Mutating a nanobody against a nitroreductase

The target is a nitroreductase from Mycobacteriales.

Target sequence: MAEKQTPFFISKIAKYLLKPMSQSNSWLYRRTGGRVMGSLGGRDLCLLTTIGRKSGQERTQALLYVADGDDVLLVAAQGGLPKNPMWLLNLRADPHVRIQRGPTTMPMIAHEVDDAERAELWPRLVKHYSGWGQYQSWTDRVIPVVRCTPA

Starting nanobody sequence: QVQLVESGGGSVQAGGSLRLSCAASGKTLSGLVIGWFRQAPGKEREGVAALSSVIGLTYYADSVKGRFTVSLDNAKNTVYLQMNSLKPEDTALYYCAAGPDPDSLSLYPEYYDYWGQGTQVTVSA

In silico complex, binder last:
Amino acid sequence: MAEKQTPFFISKIAKYLLKPMSQSNSWLYRRTGGRVMGSLGGRDLCLLTTIGRKSGQERTQALLYVADGDDVLLVAAQGGLPKNPMWLLNLRADPHVRIQRGPTTMPMIAHEVDDAERAELWPRLVKHYSGWGQYQSWTDRVIPVVRCTPA
Amino acid sequence: QVQLVESGGGSVQAGGSLRLSCAASGKTLSGLVIGWFRQAPGKEREGVAALSSVIGLTYYADSVKGRFTVSLDNAKNTVYLQMNSLKPEDTALYYCAAGPDPDSLSLYPEYYDYWGQGTQVTVSA
């Protein structure tokens, strides 16, 4: 279950941590090529590159991810809004993506998991970031989960 | 609806610093992704930095890494962009933007729904 005090505690702690971490971020960011201070509470970002479905151009953004062996799991939450994020629409049109974790970028194939796999994964995903559970409670849209496998 | 007002722009010599502010009204910024963008004359608008206080993470364009820092003051509902070691190529109109997906930090303008009017930054050689 989501941590009930997590939004308040994280918001209060994040205010203090973000200010000094932003200063430390600059130093650690330069030493690590941008990897270390991109996370708080054990959560990490990847860079997902998709092909824009309208433009045909590459689009890269940083997302929370969950590693599953060599696979990468992504959650198309869009903050709990009833619409899908643009990156999901892009990878539906062209599932060939690239994912950068730290200094390493890998070509991957993205696919939305079916309902059975989603049900198996969802408790683990919410344990990793409880906000996804809260977002799901705000919308009738079943928030898609995407598994990316090495190409 | 979110209204965003940037301030803090101005003129500075190369090597100097400026701090931009983006005050928000209508909604708290803590549930949104916040981006800083810039547009130099004759160029495309480009993403500079993004922040989500929901997941506690930031993301910077390569051109500003190590020099710019984004931060949020929840009590003032204000996002800051601290710009250090400024270069003439940082000269631009700087915009604050907010988007609905705090889990995705994007430097592309089409991922943001709300925009400020911009504040001018000029860096002389």

All structures and binding effects described here are predicted by computation, and none is measured in a laboratory.

1. What happens when L57A shortens a leucine in the nanobody's CDR2? Prediction: Computed binding goes up. L57 rests against target L45, whereas alanine only grazes target M37 and L45. The nanobody shifts and gives up some contacts, including the hydrogen bond from its D103 to target W132. These losses do not explain the gain, though a smaller side chain may let the loop settle more comfortably. This design becomes the parent, on which the next mutation is made.

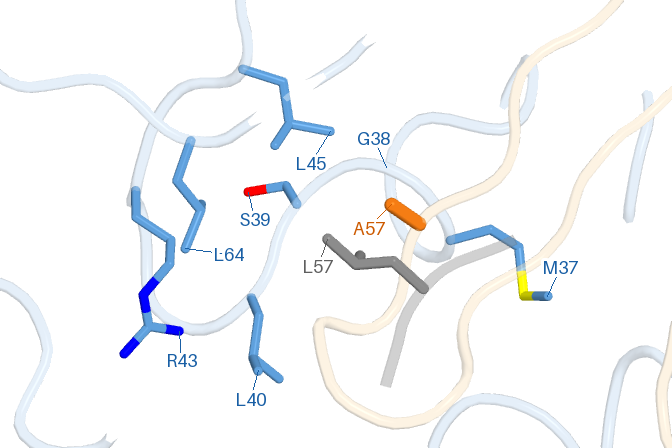
L57A, with the old side chain in gray, the new one in orange, and target residues including M37, G38 and L45 in blue. Here and below, any dashes link polar atoms that lie close in one sampled model; the discussion ignores those that don't recur across predictions.

2. How does Y59R, an arginine in place of a CDR2 tyrosine, affect binding? Prediction: Predicted affinity falls sharply. In the parent, the tyrosine lies against target L47, Q61 and A62. With arginine, the nanobody cannot be placed reliably, so there are no new contacts to inspect. A flexible, charged chain is probably a poor substitute for a flat ring on this partly hydrophobic surface.

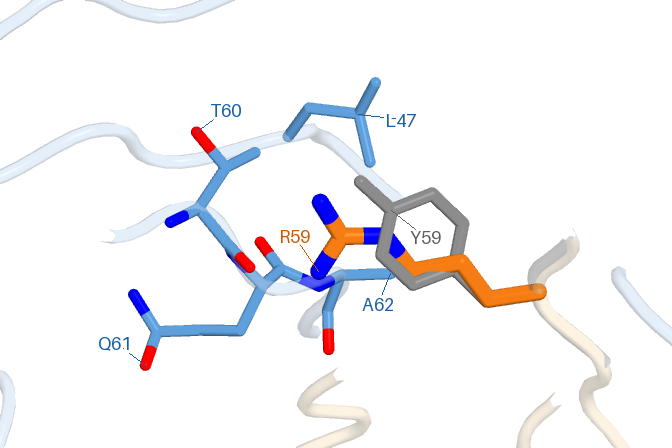
Y59R laid onto the parent's pose, beside target L47, T60, Q61 and A62.

3. What does I55M do by trading a branched CDR2 side chain for a longer, unbranched one? Prediction: The mutation is expected to hurt. Isoleucine makes only glancing contact with target L40, L45, L64 and Y129. In a shifted pose, methionine meets target L63 and makes a backbone hydrogen bond to target R43. These contacts may not repay the cost of ordering a more flexible side chain.

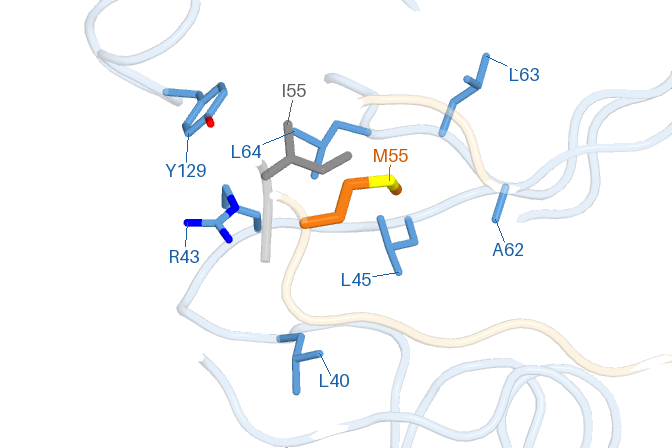
I55M among target R43, L45, L63, L64 and Y129.

4. In CDR3, what follows from L105H? Prediction: Computed binding goes down steeply. The backbone of nanobody L105 hydrogen-bonds to the backbone of target A62, and the histidine design has no dependable binding arrangement. Histidine could make the same bond in principle, which suggests that leucine's shape or hydrophobicity helps hold the two backbones together.

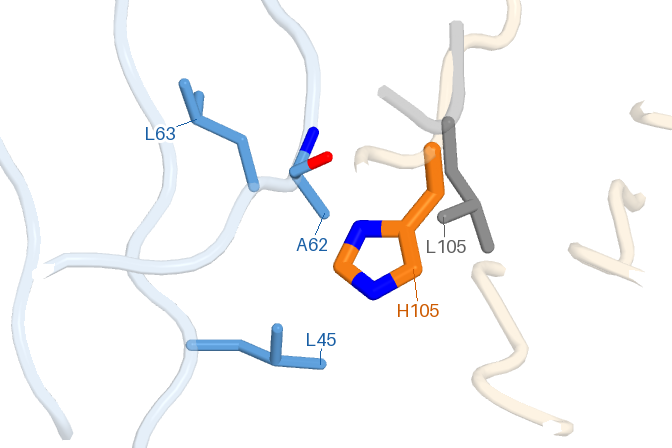
L105H superimposed on the parent's pose, near target L45, A62 and L63.

5. Suppose CDR3 gains one tyrosine and loses another, through D101Y and Y111T: what is the net effect? Prediction: Predicted affinity is about unchanged. Y101 keeps the aspartate's contact with target Q78 and also reaches target L81. T111 loses the tyrosine's hydrogen bond to target Q61 and its contact with target M86. As the pose moves, nanobody D103 trades a hydrogen bond with target Y135 for one with the Q78 backbone. Gains and losses may cancel, and neither mutation is kept.

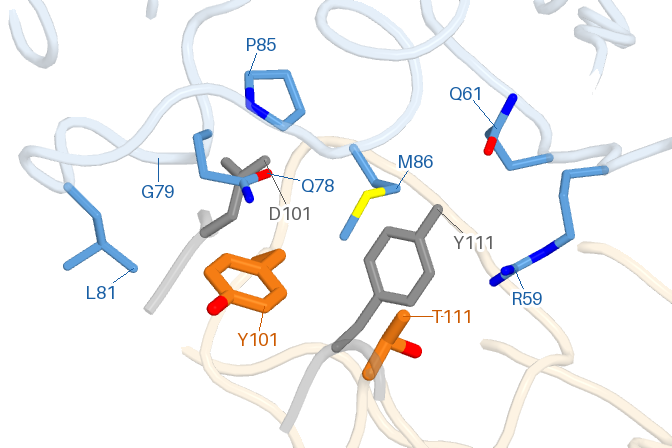
D101Y and Y111T, with target Q61, Q78, L81 and M86.

6. What if each of these loops receives a leucine, with I55L in CDR2 and D103L in CDR3? Prediction: Predicted affinity rises. L55 sits against target L45 and L64, which isoleucine only brushes. L103 gives up the aspartate's hydrogen bonds to target G79 and Y135, but nestles among target L64, Y129, W132 and Y135 and pairs its backbone with that of L64. In the adjusted pose, nanobody S104 also hydrogen-bonds to target Q61. The aromatic cluster plausibly suits a hydrophobic group better than a charge, although neither mutation can be credited alone. Both enter the parent.

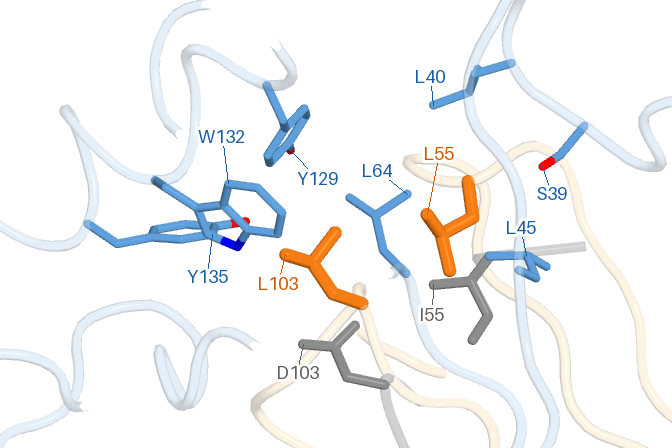
I55L and D103L, with target L45, L64, Y129, W132 and Y135.

7. How does the design respond to G56L in CDR2 together with D101N in CDR3? Prediction: The pair is expected to hurt badly. In the parent, G56 skims target L40 and D101 contacts target Q78, but the new design yields no trustworthy complex. Leucine might crowd the loop or restrict a turn that glycine allows, though the loss of charge at position 101 could also contribute.

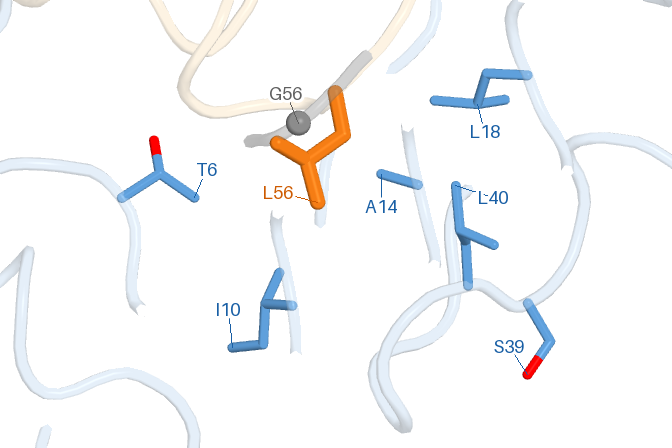
G56L, with target A14, L18, S39 and L40.

8. What comes of placing a proline in CDR1 with L32P? Prediction: Predicted affinity decreases greatly. Nanobody L32 has no consistent contact with the target, and the proline design cannot be positioned with confidence, so contacts do not explain the result. Proline restricts the backbone and removes an amide hydrogen, which might disturb the structure supporting the binding loops.

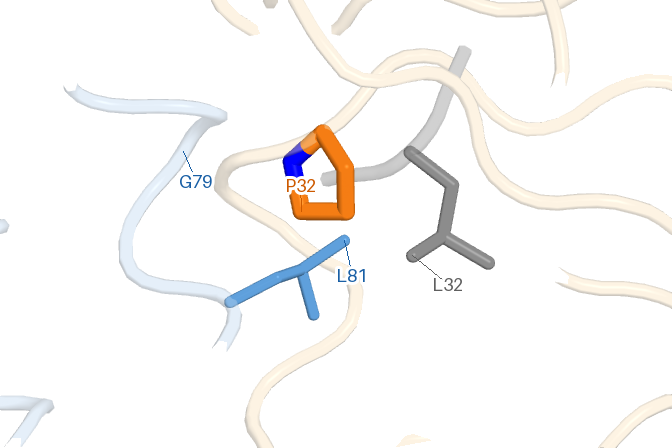
L32P, shown with target G79 and L81.

9. Where do the neighboring CDR2 mutations L55V and G56D leave the design? Prediction: Computed binding stays roughly level. The pose shifts, and the shorter valine keeps target L45 but no longer reaches target L64. Aspartate loses the glycine's faint contact with target L40 and finds no steady partner. The loop seems to tolerate a smaller branched residue at 55 in this combination, and glycine at 56 appears dispensable. The parent is retained.

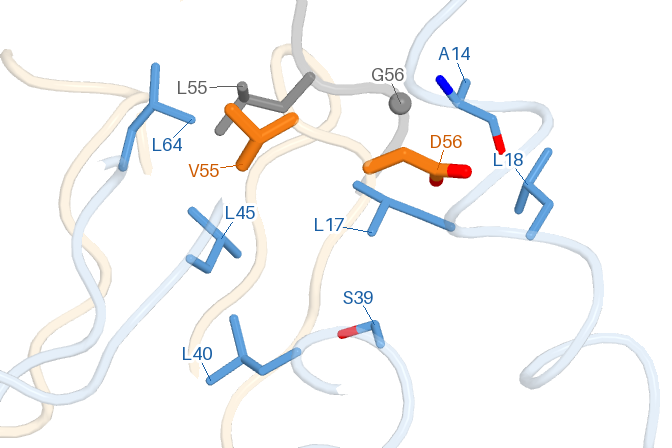
L55V and G56D, with target L40, L45 and L64.

10. What is the effect of two new aspartates, S53D in CDR2 and Y111D in CDR3? Prediction: Predicted affinity increases greatly. Position 53 has no steady target contact before or after, and D111 only grazes target Q61 and M86, where tyrosine makes fuller contact. The gains appear elsewhere as the nanobody shifts: its T58 and Y60 form backbone hydrogen bonds with the backbones of target M37 and R35, respectively, and its Y59 meets target V36. Removing the ring or adding negative charge may favor a pose that pairs with this target strand. Both mutations are carried forward.

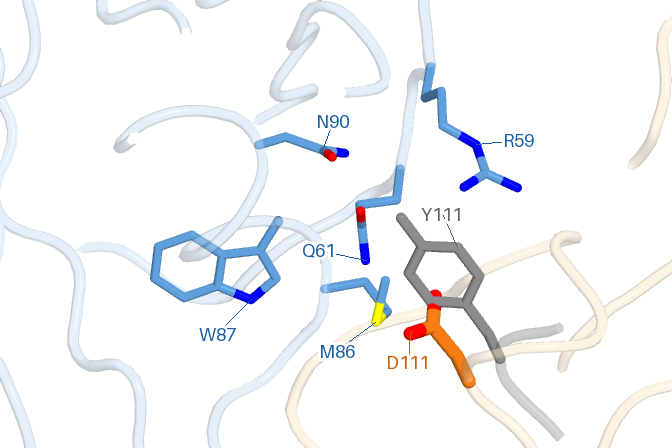
Y111D near target R59, Q61 and M86.

11. How do L55Q in CDR2 and P100L in CDR3 play out together? Prediction: Computed binding goes down by a wide margin. Glutamine still contacts target L45 and L64, but brings a polar amide to their hydrophobic surface. L100 keeps the proline's contact with target L81 and loses Q78. The pose changes, breaking the backbone bond from nanobody T58 to target M37 and pulling nanobody Y59 off target R35 and V36. That disrupted pairing is a likely cost, and either mutation could cause it.

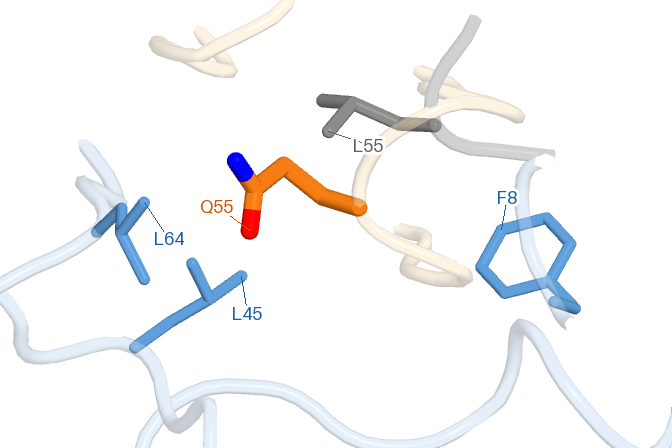
L55Q beside target F8, L45 and L64.

12. What happens when L105W puts a large aromatic residue into CDR3? Prediction: This mutation is expected to hurt severely. Leucine both touches target A62 and pairs with its backbone, while the tryptophan design has no well-defined placement. Since histidine also lowers predicted affinity here, the site seems to call for leucine's aliphatic shape, and hydrophobicity alone may not be enough.

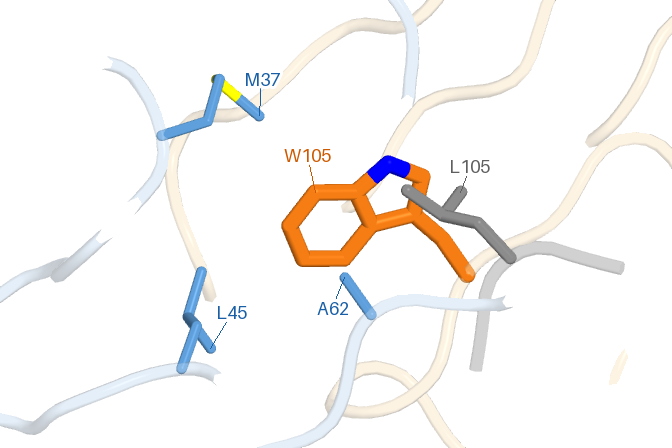
L105W, with target M37, L45 and A62.

13. What do the larger polar side chains of P100R and S104H bring to CDR3? Prediction: Predicted affinity falls a long way. R100 retains target L81 but loses Q78. H104 replaces the serine's hydrogen bond to target Q61 with contacts to target Q61, L63 and W87. Nanobody D101 gains contacts at target Q78 and G79, yet the shifted pose separates nanobody T58 from target M37, and nanobody Y59 from target R35 and V36. Extra contacts in one loop apparently cannot make up for dislodging the other.

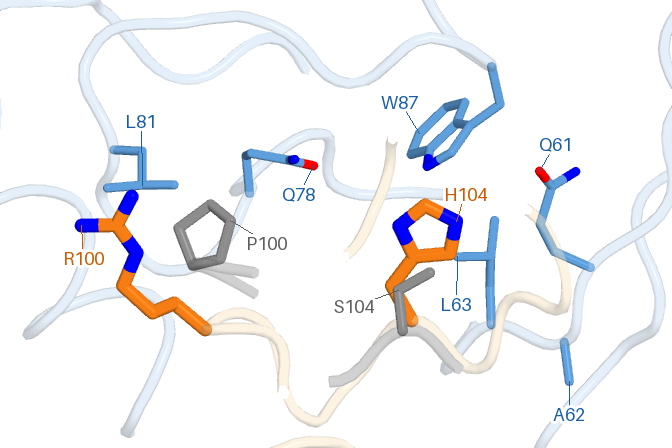
P100R and S104H, with target Q61, L63, Q78, L81 and W87.

14. What if D53L exchanges a CDR2 charge for a hydrophobic side chain? Prediction: Computed binding hardly changes. Neither residue makes lasting contact with the target, and the parent keeps D53. This tolerance suggests that the gain in design 10 owes more to Y111D than to the aspartate at 53, although Y111D is not tested alone.

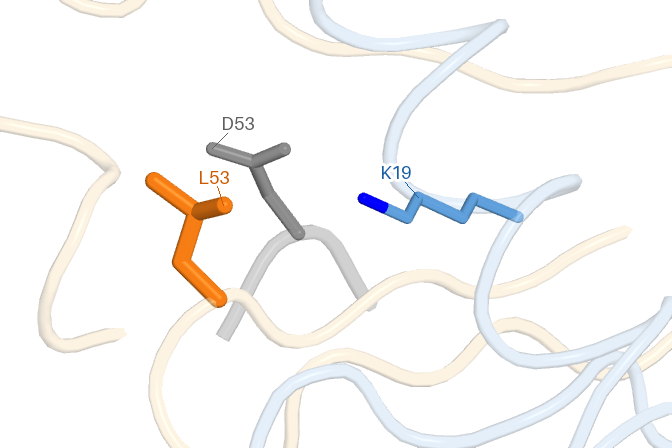
D53L, shown with target K19.

15. What results from removing a ring in CDR2 with Y59T while adding an aromatic residue in CDR3 with L103W? Prediction: Predicted affinity decreases sharply. Nanobody Y59 spans target R35, V36, L47 and Q61 and hydrogen-bonds to the target T60 backbone, while nanobody L103 occupies the aromatic cluster. No reliable pose emerges for the new design. Threonine may be too small for the first role or tryptophan too large for the second, and this design cannot separate the two.

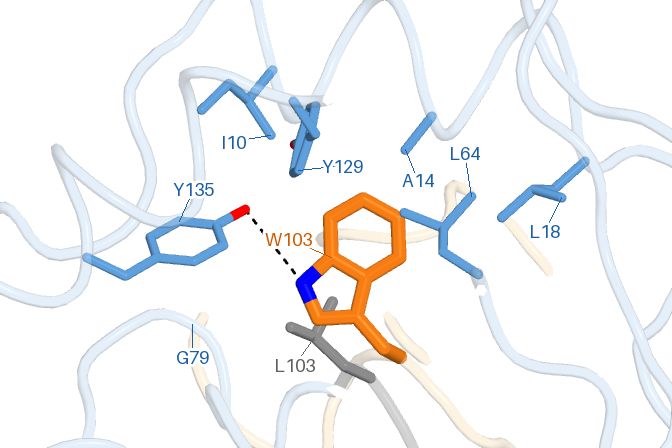
L103W among target L64, G79, Y129 and Y135.

16. How does the current parent respond when A57L restores the original CDR2 leucine? Prediction: Computed binding goes down substantially. Alanine fits against target G38, whereas leucine reaches target I13, L17 and L45 in a displaced pose. The nanobody loses the backbone bond from its T58 to target M37, along with contacts from its L55 to target L64 and its Y59 to target R35. In agreement with design 1, a small residue here seems to let the loop approach the target closely.

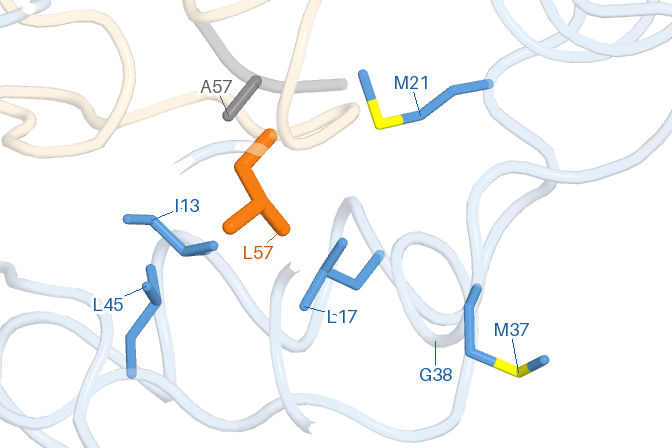
A57L, with target I13, L17, M37, G38 and L45.

The best overall is design 10, which carries S53D, I55L, L57A, D103L and Y111D. Its predicted affinity is far above that of the starting nanobody, and its interface is modelled with confidence.

Final sequence: QVQLVESGGGSVQAGGSLRLSCAASGKTLSGLVIGWFRQAPGKEREGVAALSDVLGATYYADSVKGRFTVSLDNAKNTVYLQMNSLKPEDTALYYCAAGPDPLSLSLYPEDYDYWGQGTQVTVSA

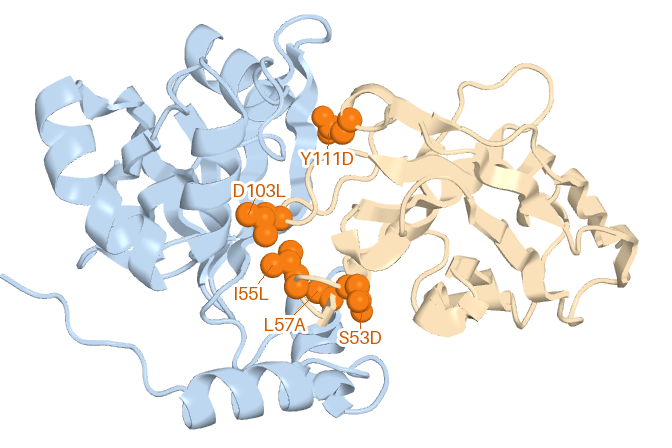
The final complex, with the target in pale blue, the nanobody in pale orange, and side chains that differ from the start as orange spheres.

What, then, does this target want from a binder? The predictions favor backbone pairing along its strands: nanobody T58 and Y60 with target M37 and R35, and nanobody L103 and L105 with target L64 and A62. In CDR2, they favor a small residue at 57, tyrosine at 59, and a branched hydrophobic residue at 55 facing the target's leucines. In CDR3, they favor leucine at 103 among the target's aromatic rings, leucine at 105, the compact P100 and S104, and probably aspartate at 111. Nanobody Y108 adds contact with target R59 and T60, while nanobody D62, E110 and D113 form salt bridges with target R35, R59 and K83, respectively, though no mutation tests these. Nanobody position 53 appears permissive.

The predictions disfavor leucine at nanobody position 57, methionine at 55, arginine at 59, histidine or tryptophan at 105, and proline at 32. They also weigh against larger side chains that gain local contacts while pulling CDR2 away from the target strand.